Substitutions in a minibinder directed at the endoribonuclease YbeY

The target is YbeY, a bacterial endoribonuclease involved in ribosomal RNA maturation. The binding site spans a sheet rich in acidic residues, with a helix on one side and loops on the other.

Target sequence: MDSDSQPFIELTTEDSTFRIDPLKVESLTRIICTGLGVDTFELSWDFVDDEAMQQLNRQYREKNTSTDVLSFPQQEWEEPLEFIAPEWPLADSDEDDEDLPPEMLGDVVISPNVALKNARSIGHSLDREVCFLLVHGILHLCGHDHLVPEEEERMTREQQAIMKYLEAVDGAPLWTHCATVEV

Starting binder, 63 residues: GLSPMQKYLIYKFRMMKIKVLLTSIIFNIKFRGNEELIAEGNRGFAEMDRMISELIQAVKEAA

Structure prediction before any mutation:
Amino acid sequence: MDSDSQPFIELTTEDSTFRIDPLKVESLTRIICTGLGVDTFELSWDFVDDEAMQQLNRQYREKNTSTDVLSFPQQEWEEPLEFIAPEWPLADSDEDDEDLPPEMLGDVVISPNVALKNARSIGHSLDREVCFLLVHGILHLCGHDHLVPEEEERMTREQQAIMKYLEAVDGAPLWTHCATVEV
Amino acid sequence: GLSPMQKYLIYKFRMMKIKVLLTSIIFNIKFRGNEELIAEGNRGFAEMDRMISELIQAVKEAA
């Protein structure tokens, strides 16, 4: 049925300025998590406008007080998960699809408008910047943080390794058109 | 401790509480100025949050 592949992506913005491609985001999510060693999981993406993000941030300021992405992890990991570049394309799973529950990673809230502002400031495309925030959010759900310099250095290395992989693995960046500005 | 299935259900309900929170924020922004609608909506969101907390407790108490 055409609704069975969509439950972990939720778009909540009232503003139709942005189009977030759910199939692209799902594909990016799968390969990033696979590289981090998480094959069966649940994760929610919430794309919100600036005012919603500001109010959420005001209520739930975490250790990292970013206004472009907020993460609500559910899993506690003994160590942050490490990225190991997977084969591309991903093989169809022949894993035992047992009745074991998935890893409940958590929620990630992203502001695509802040992503657009960041992209313009850096000179990157919107889809690249949104993908950067997807990776950042997943790394937080997988035990990474940047409270002290050592943690920040590790998380930055993982962020860069994942972005480099996504850019080069298929001849064109896998993030291409994952987010666009609607006309 | 809690079984893997009990942990899964508790985490699932916690994710639902996050969704209630996000929905309440968007609702309050969209209907700002309509104080009767805002009050009614916020009462509903609070009840949903309480119900989810009761479900979490029930899972924790299951034998």

All structures and effects on binding described here are computed rather than measured.

The binder lays its first helix across the site. Its Tyr8, Tyr11, Arg14 and Met15 meet the target's loops, Ile18, Lys19 and Leu22 face the sheet, and Leu21, Ile25 and Ile29 rest against the target's helix. Each variant is made from the best design so far and compared with it.

In this model, K19N with L22A appears to leave the binder far worse at binding the target. In the starting design, Lys19 forms salt bridges with target Glu10, Asp46 and Asp107 and a hydrogen bond with Ser44, while binder Leu22 lies against Asp46. The variant cannot be placed reliably on the target. Loss of charge and loss of packing may both contribute, and neither substitution is kept.

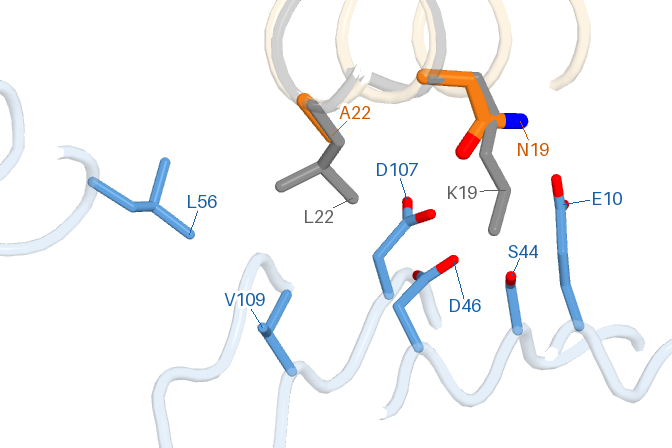
K19N and L22A laid onto the earlier pose, with old side chains in gray, new ones in orange and target Glu10, Ser44, Asp46, Leu56, Asp107 and Val109 in blue. The close-ups each come from a single predicted structure, whose polar contacts are dashed; the description keeps to bonds found in a majority of the models.

The variant carrying K19H and R32H is predicted to associate far less readily than the starting design. Binder Arg32, in the loop after the first helix, originally pairs with target Glu51. Histidine is shorter than lysine or arginine and mostly uncharged at neutral pH, so salt bridges are probably lost at both positions, although no dependable pose emerges to show this.

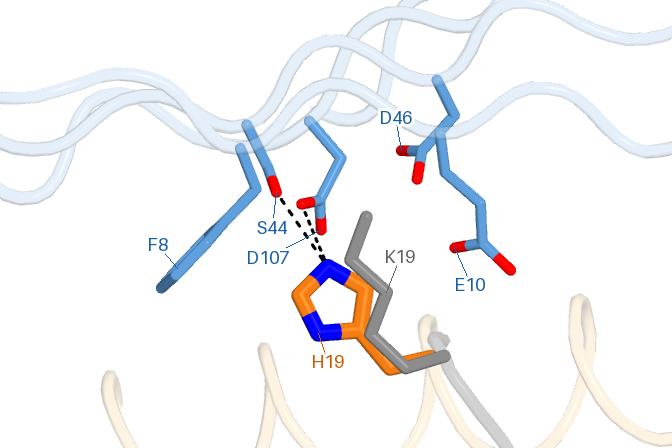
K19H beside target Glu10, Ser44, Asp46 and Asp107.

For Y8M together with I18R, predicted binding worsens. Binder Met8 retains the tyrosine's contacts with target Pro102 and Met104 but not with Pro101. Binder Arg18 stays against target Phe72 and Asp107 and adds a salt bridge to the latter. Elsewhere, binder Met15 shifts from target Gln74 to Ser44, and binder Leu21 leaves target Leu56. The lost packing may outweigh the new charge pair, but the substitutions cannot be judged separately.

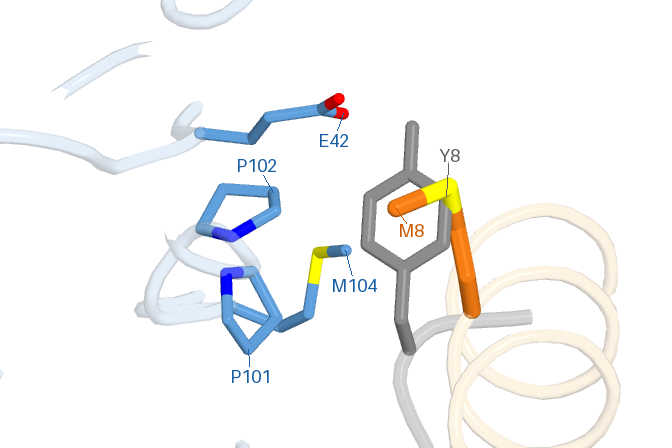
Y8M with target Glu42, Pro101, Pro102 and Met104.

The expected effect of I29D is that binding gets much weaker. Binder Ile29 sits against Glu51, Ala52 and Gln55 of the target's helix, and the variant has no well-defined pose. Aspartate presumably removes nonpolar packing while bringing a repulsive negative charge close to Glu51.

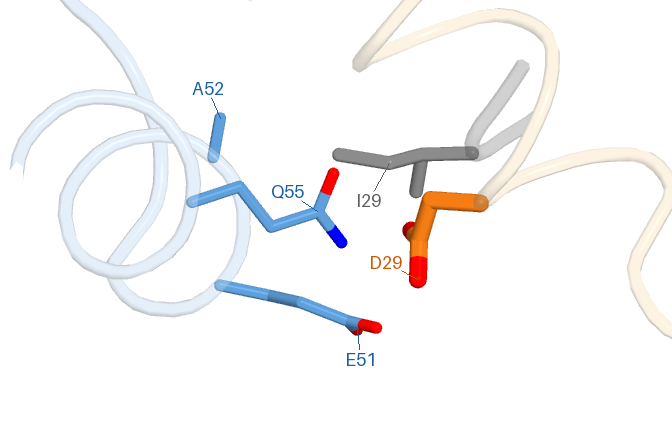
I29D with target Glu51, Ala52 and Gln55.

The computed effect of M5W is favorable for binding. Met5, near the start of the binder's helix, has no lasting contact with the target, whereas tryptophan reaches Leu100 and Pro101 in a target loop. Binder Pro4 also gains contact with Leu100, and binder Tyr11 with target Gln74 and Gln75. The broad indole ring seems to extend the interface onto an unused nonpolar patch. M5W is carried forward.

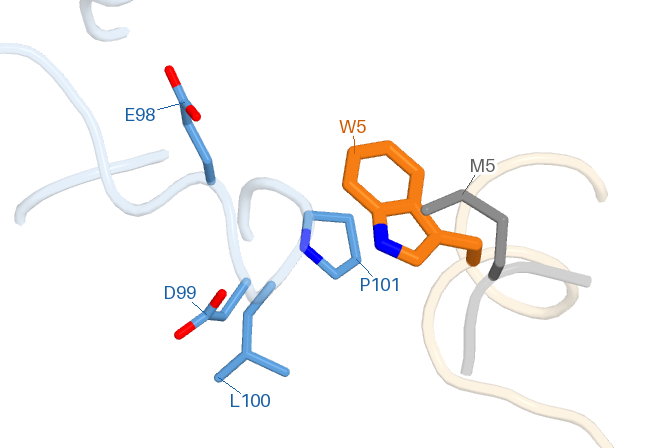
M5W beside target Glu98, Asp99, Leu100 and Pro101.

When R14I is modeled, the complex is destabilized. Both side chains touch target Gln74, while elsewhere binder Tyr11 loses target Gln75 and binder Tyr8 gains target Glu42. These small shifts do not clearly explain the result, though removing a positive charge near an acidic surface may matter.

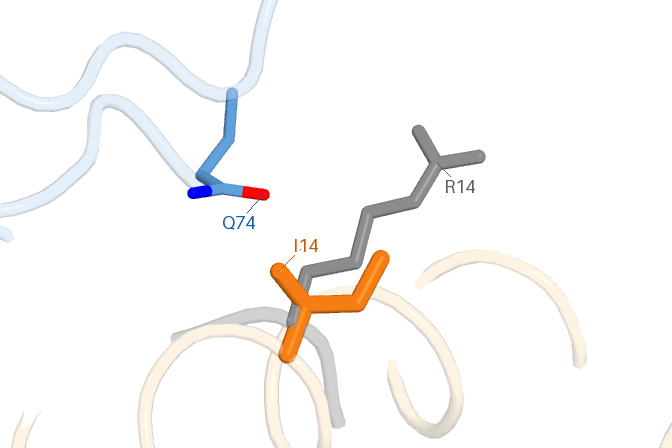
R14I next to target Gln74.

In this model, L22F appears to make the binder far worse at binding. Leu22 fits against target Asp46, Leu56 and Val109 in the middle of the site. Phenylalanine keeps these neighbors and adds target Phe72 and Asp107, but binder Ile25 loses target Ala52. The ring may be too bulky to let the helix settle, despite touching more of the target.

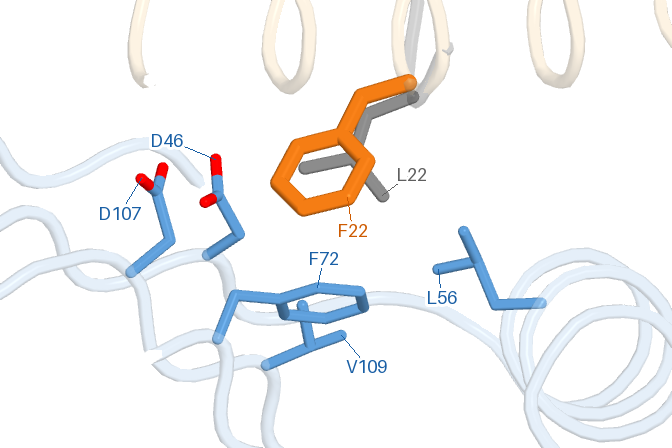
L22F among target Asp46, Leu56, Phe72, Asp107 and Val109.

The variant with W5I and M15W is predicted to associate far less readily than the best design so far. It gives up the tryptophan on target Leu100 and Pro101 and puts a large ring where binder Met15 meets target Gln74, Met104 and Gly106. Crowding at position 15 is plausible, but with paired substitutions and no trustworthy pose the cause remains open.

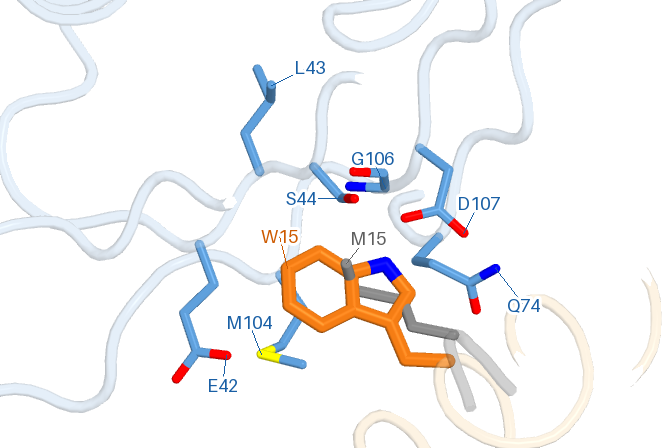
M15W with nearby target residues, including Ser44, Gln74, Met104 and Gly106.

With P4E, computed binding worsens. Binder Pro4 touches target Leu100 and Pro101, whereas glutamate retains only Pro101. A compact nonpolar ring probably suits this patch better than a carboxylate, particularly as the preceding stretch of the target loop is acidic.

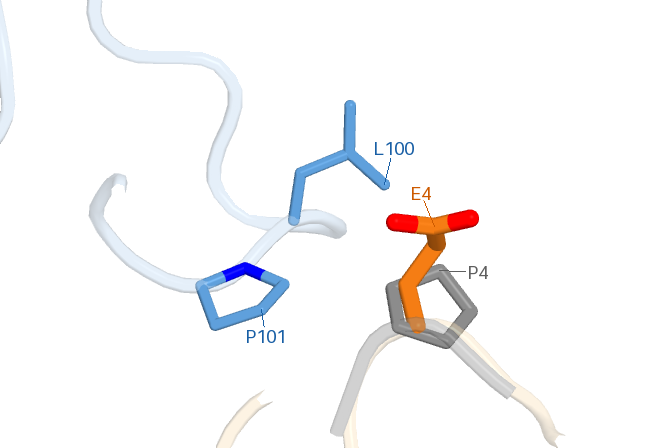
P4E with target Leu100 and Pro101.

The expected result of K12L with L21F is weaker binding. Binder Leu12 still touches target Met104 but cannot form the lysine's salt bridge with Glu42. Binder Phe21 adds target Gln59 and Phe72 to the leucine's contacts with Leu56 and Tyr60. Meanwhile, binder Tyr11 and Arg14 lose target Gln74, and binder Ile25 loses target Ala52. The missing charge, the added bulk or both could be responsible.

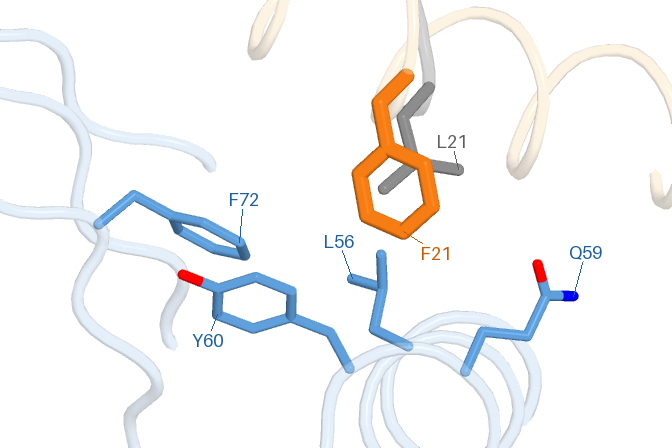
L21F among target Leu56, Gln59, Tyr60 and Phe72.

The computed effect of Y8V with L21Y is strongly unfavorable. Binder Val8 remains against target Pro101, Pro102 and Met104 but lacks the hydrogen bond that Tyr8 makes to target Glu42 in the best design so far. Binder Tyr21 trades contact with target Tyr60 for packing and a hydrogen bond with Gln59. Binder Pro4 and Ile25 also lose target Leu100 and Leu56, respectively, suggesting a poorer fit along the helix.

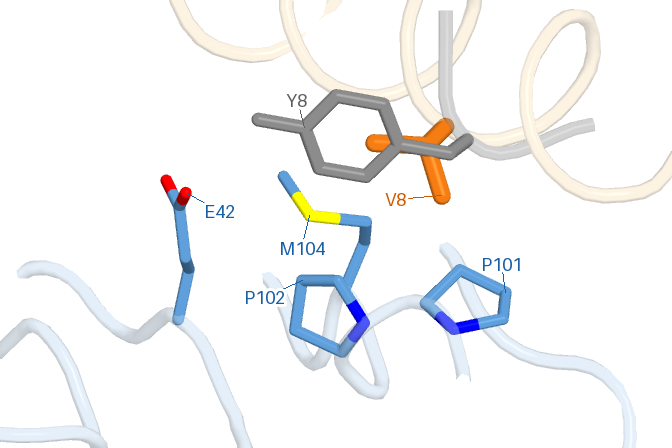
Y8V with target Glu42, Pro101, Pro102 and Met104.

When Y11R is modeled, the complex is stabilized. Binder Tyr11 simply rests against target Gln74, Gln75 and Met104. Arginine still lies along Gln74 and Met104, and it forms hydrogen bonds with the Gln74 backbone and with Gln75. Its flexible stem and polar tip appear well matched to this loop, and its charge may suit the acidic target. Y11R joins M5W in the best design so far.

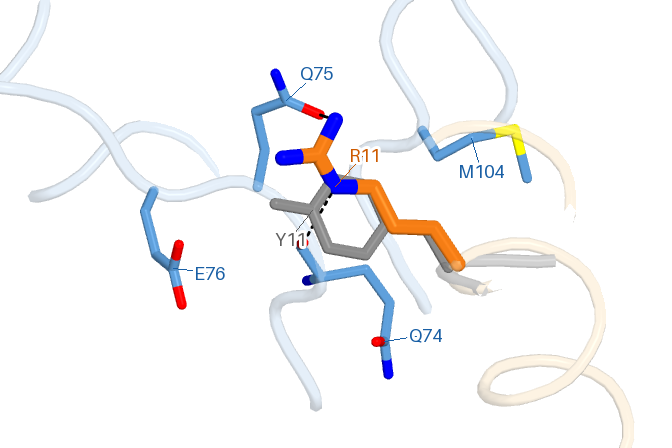
Y11R beside target Gln74, Gln75, Glu76 and Met104.

In this model, I26K appears to leave the binder no better or worse at binding. Lysine keeps the isoleucine's contact with target Glu14 and adds salt bridges to Glu14 and Asp46. The cost of drawing charged groups out of water may offset their attraction. The best design so far is unchanged.

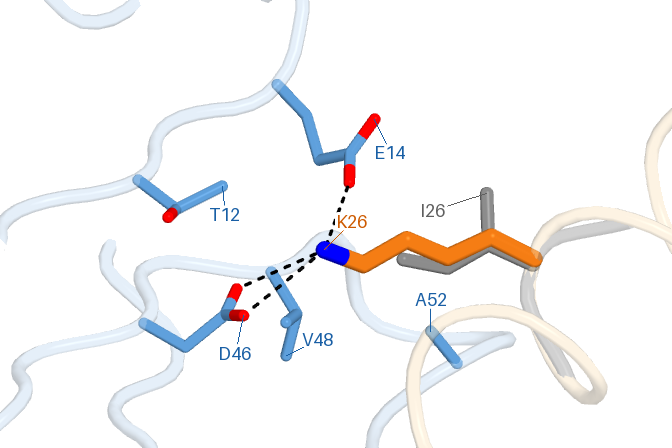
I26K with target Thr12, Glu14, Asp46, Val48 and Ala52.

The R11W variant is predicted to associate far less readily than the best design so far. Tryptophan preserves the hydrogen bond to the backbone of target Gln74 and touches Gln74, Gln75 and Met104, but the hydrogen bond to Gln75 disappears. Binder Lys19 gains a salt bridge to target Asp107, which evidently does not compensate. Together with the tyrosine comparison, this suggests that position 11 benefits more from arginine's charge and hydrogen bonding than from aromatic surface.

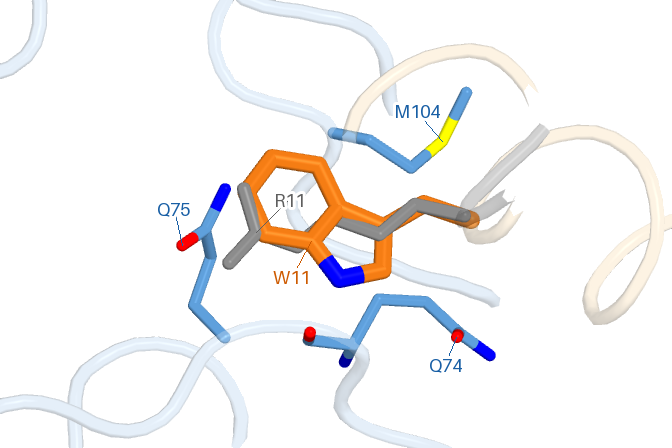
R11W with target Gln74, Gln75 and Met104.

For M15A combined with I26K, predicted binding improves. Binder Ala15 keeps contact with target Gln74 but gives up Met104 and Gly106, and binder Lys26 again pairs with target Glu14 and Asp46. Binder Arg11 gains packing against target Gln75, while the salt bridge from binder Lys19 moves from target Asp46 to Asp107. Because I26K alone makes little difference, the gain points to M15A, either by itself or in cooperation with the lysine. A small side chain may let its neighbors settle more comfortably. Both substitutions are carried forward.

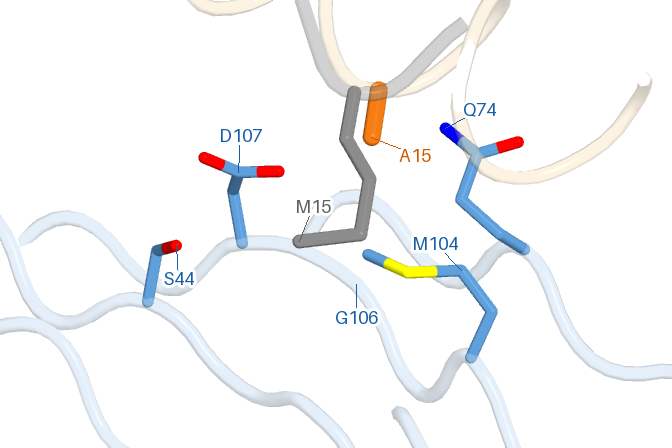
M15A with target Ser44, Gln74, Met104, Gly106 and Asp107.

The expected effect of L21V is that binding gets neither stronger nor weaker. Valine keeps the leucine's contact with target Tyr60 but no longer reaches Leu56. That contact may be dispensable because binder Leu22 and Ile25 also cover Leu56. The substitution is not kept.

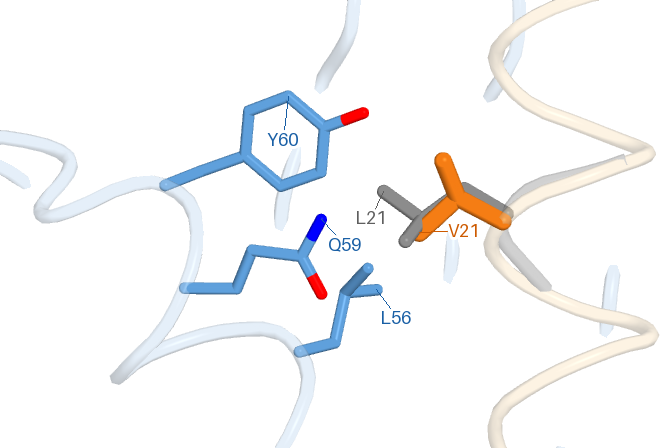
L21V with target Leu56, Gln59 and Tyr60.

The best design overall carries M5W, Y11R, M15A and I26K. It has a confidently modeled interface and is predicted to bind far better than the starting design.

Final sequence: GLSPWQKYLIRKFRAMKIKVLLTSIKFNIKFRGNEELIAEGNRGFAEMDRMISELIQAVKEAA

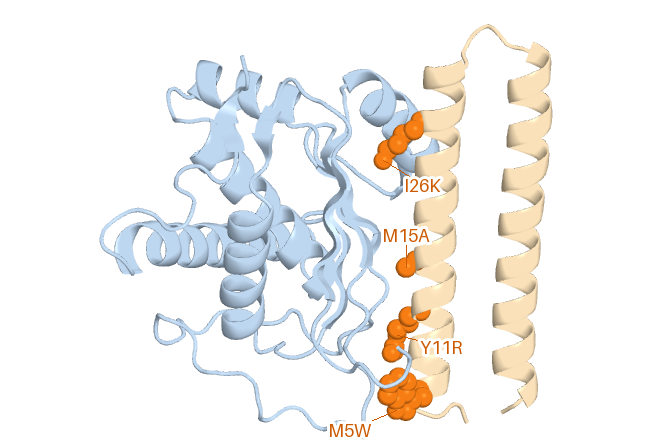
The whole final complex, with the target in pale blue, the binder in pale orange and the side chains changed by M5W, Y11R, M15A and I26K as orange spheres.

Against this target, the predictions favor a helix that combines positive charge with closely fitted nonpolar side chains. At one end, binder Pro4, a large aromatic residue at position 5 and Tyr8 cover the target loop from Leu100 to Met104, with Trp5 also hydrogen bonding to the backbone of target Asp99. Arginine is preferred at binder position 11, facing target Gln74 and Gln75, and alanine is favored at 15, at least alongside Lys26. Binder Lys12, Lys19 and Arg32 pair with target Glu42, Asp107 and Glu51, respectively. Variants lacking them fare worse, although each also carries another substitution. Medium-sized aliphatic residues at binder positions 18, 21, 22, 25 and 29 supply the remaining packing, with valine tolerated at 21.

The predictions argue against acidic residues at binder positions 4 and 29, isoleucine in place of Arg14, tryptophan at 11 and phenylalanine at 22. Aromatic rings at 15 and 21 are also suspect, though they appear only in paired substitutions. Extra contacts or salt bridges do not by themselves ensure better predicted binding, and they seem most useful when the rest of the helix keeps its fit.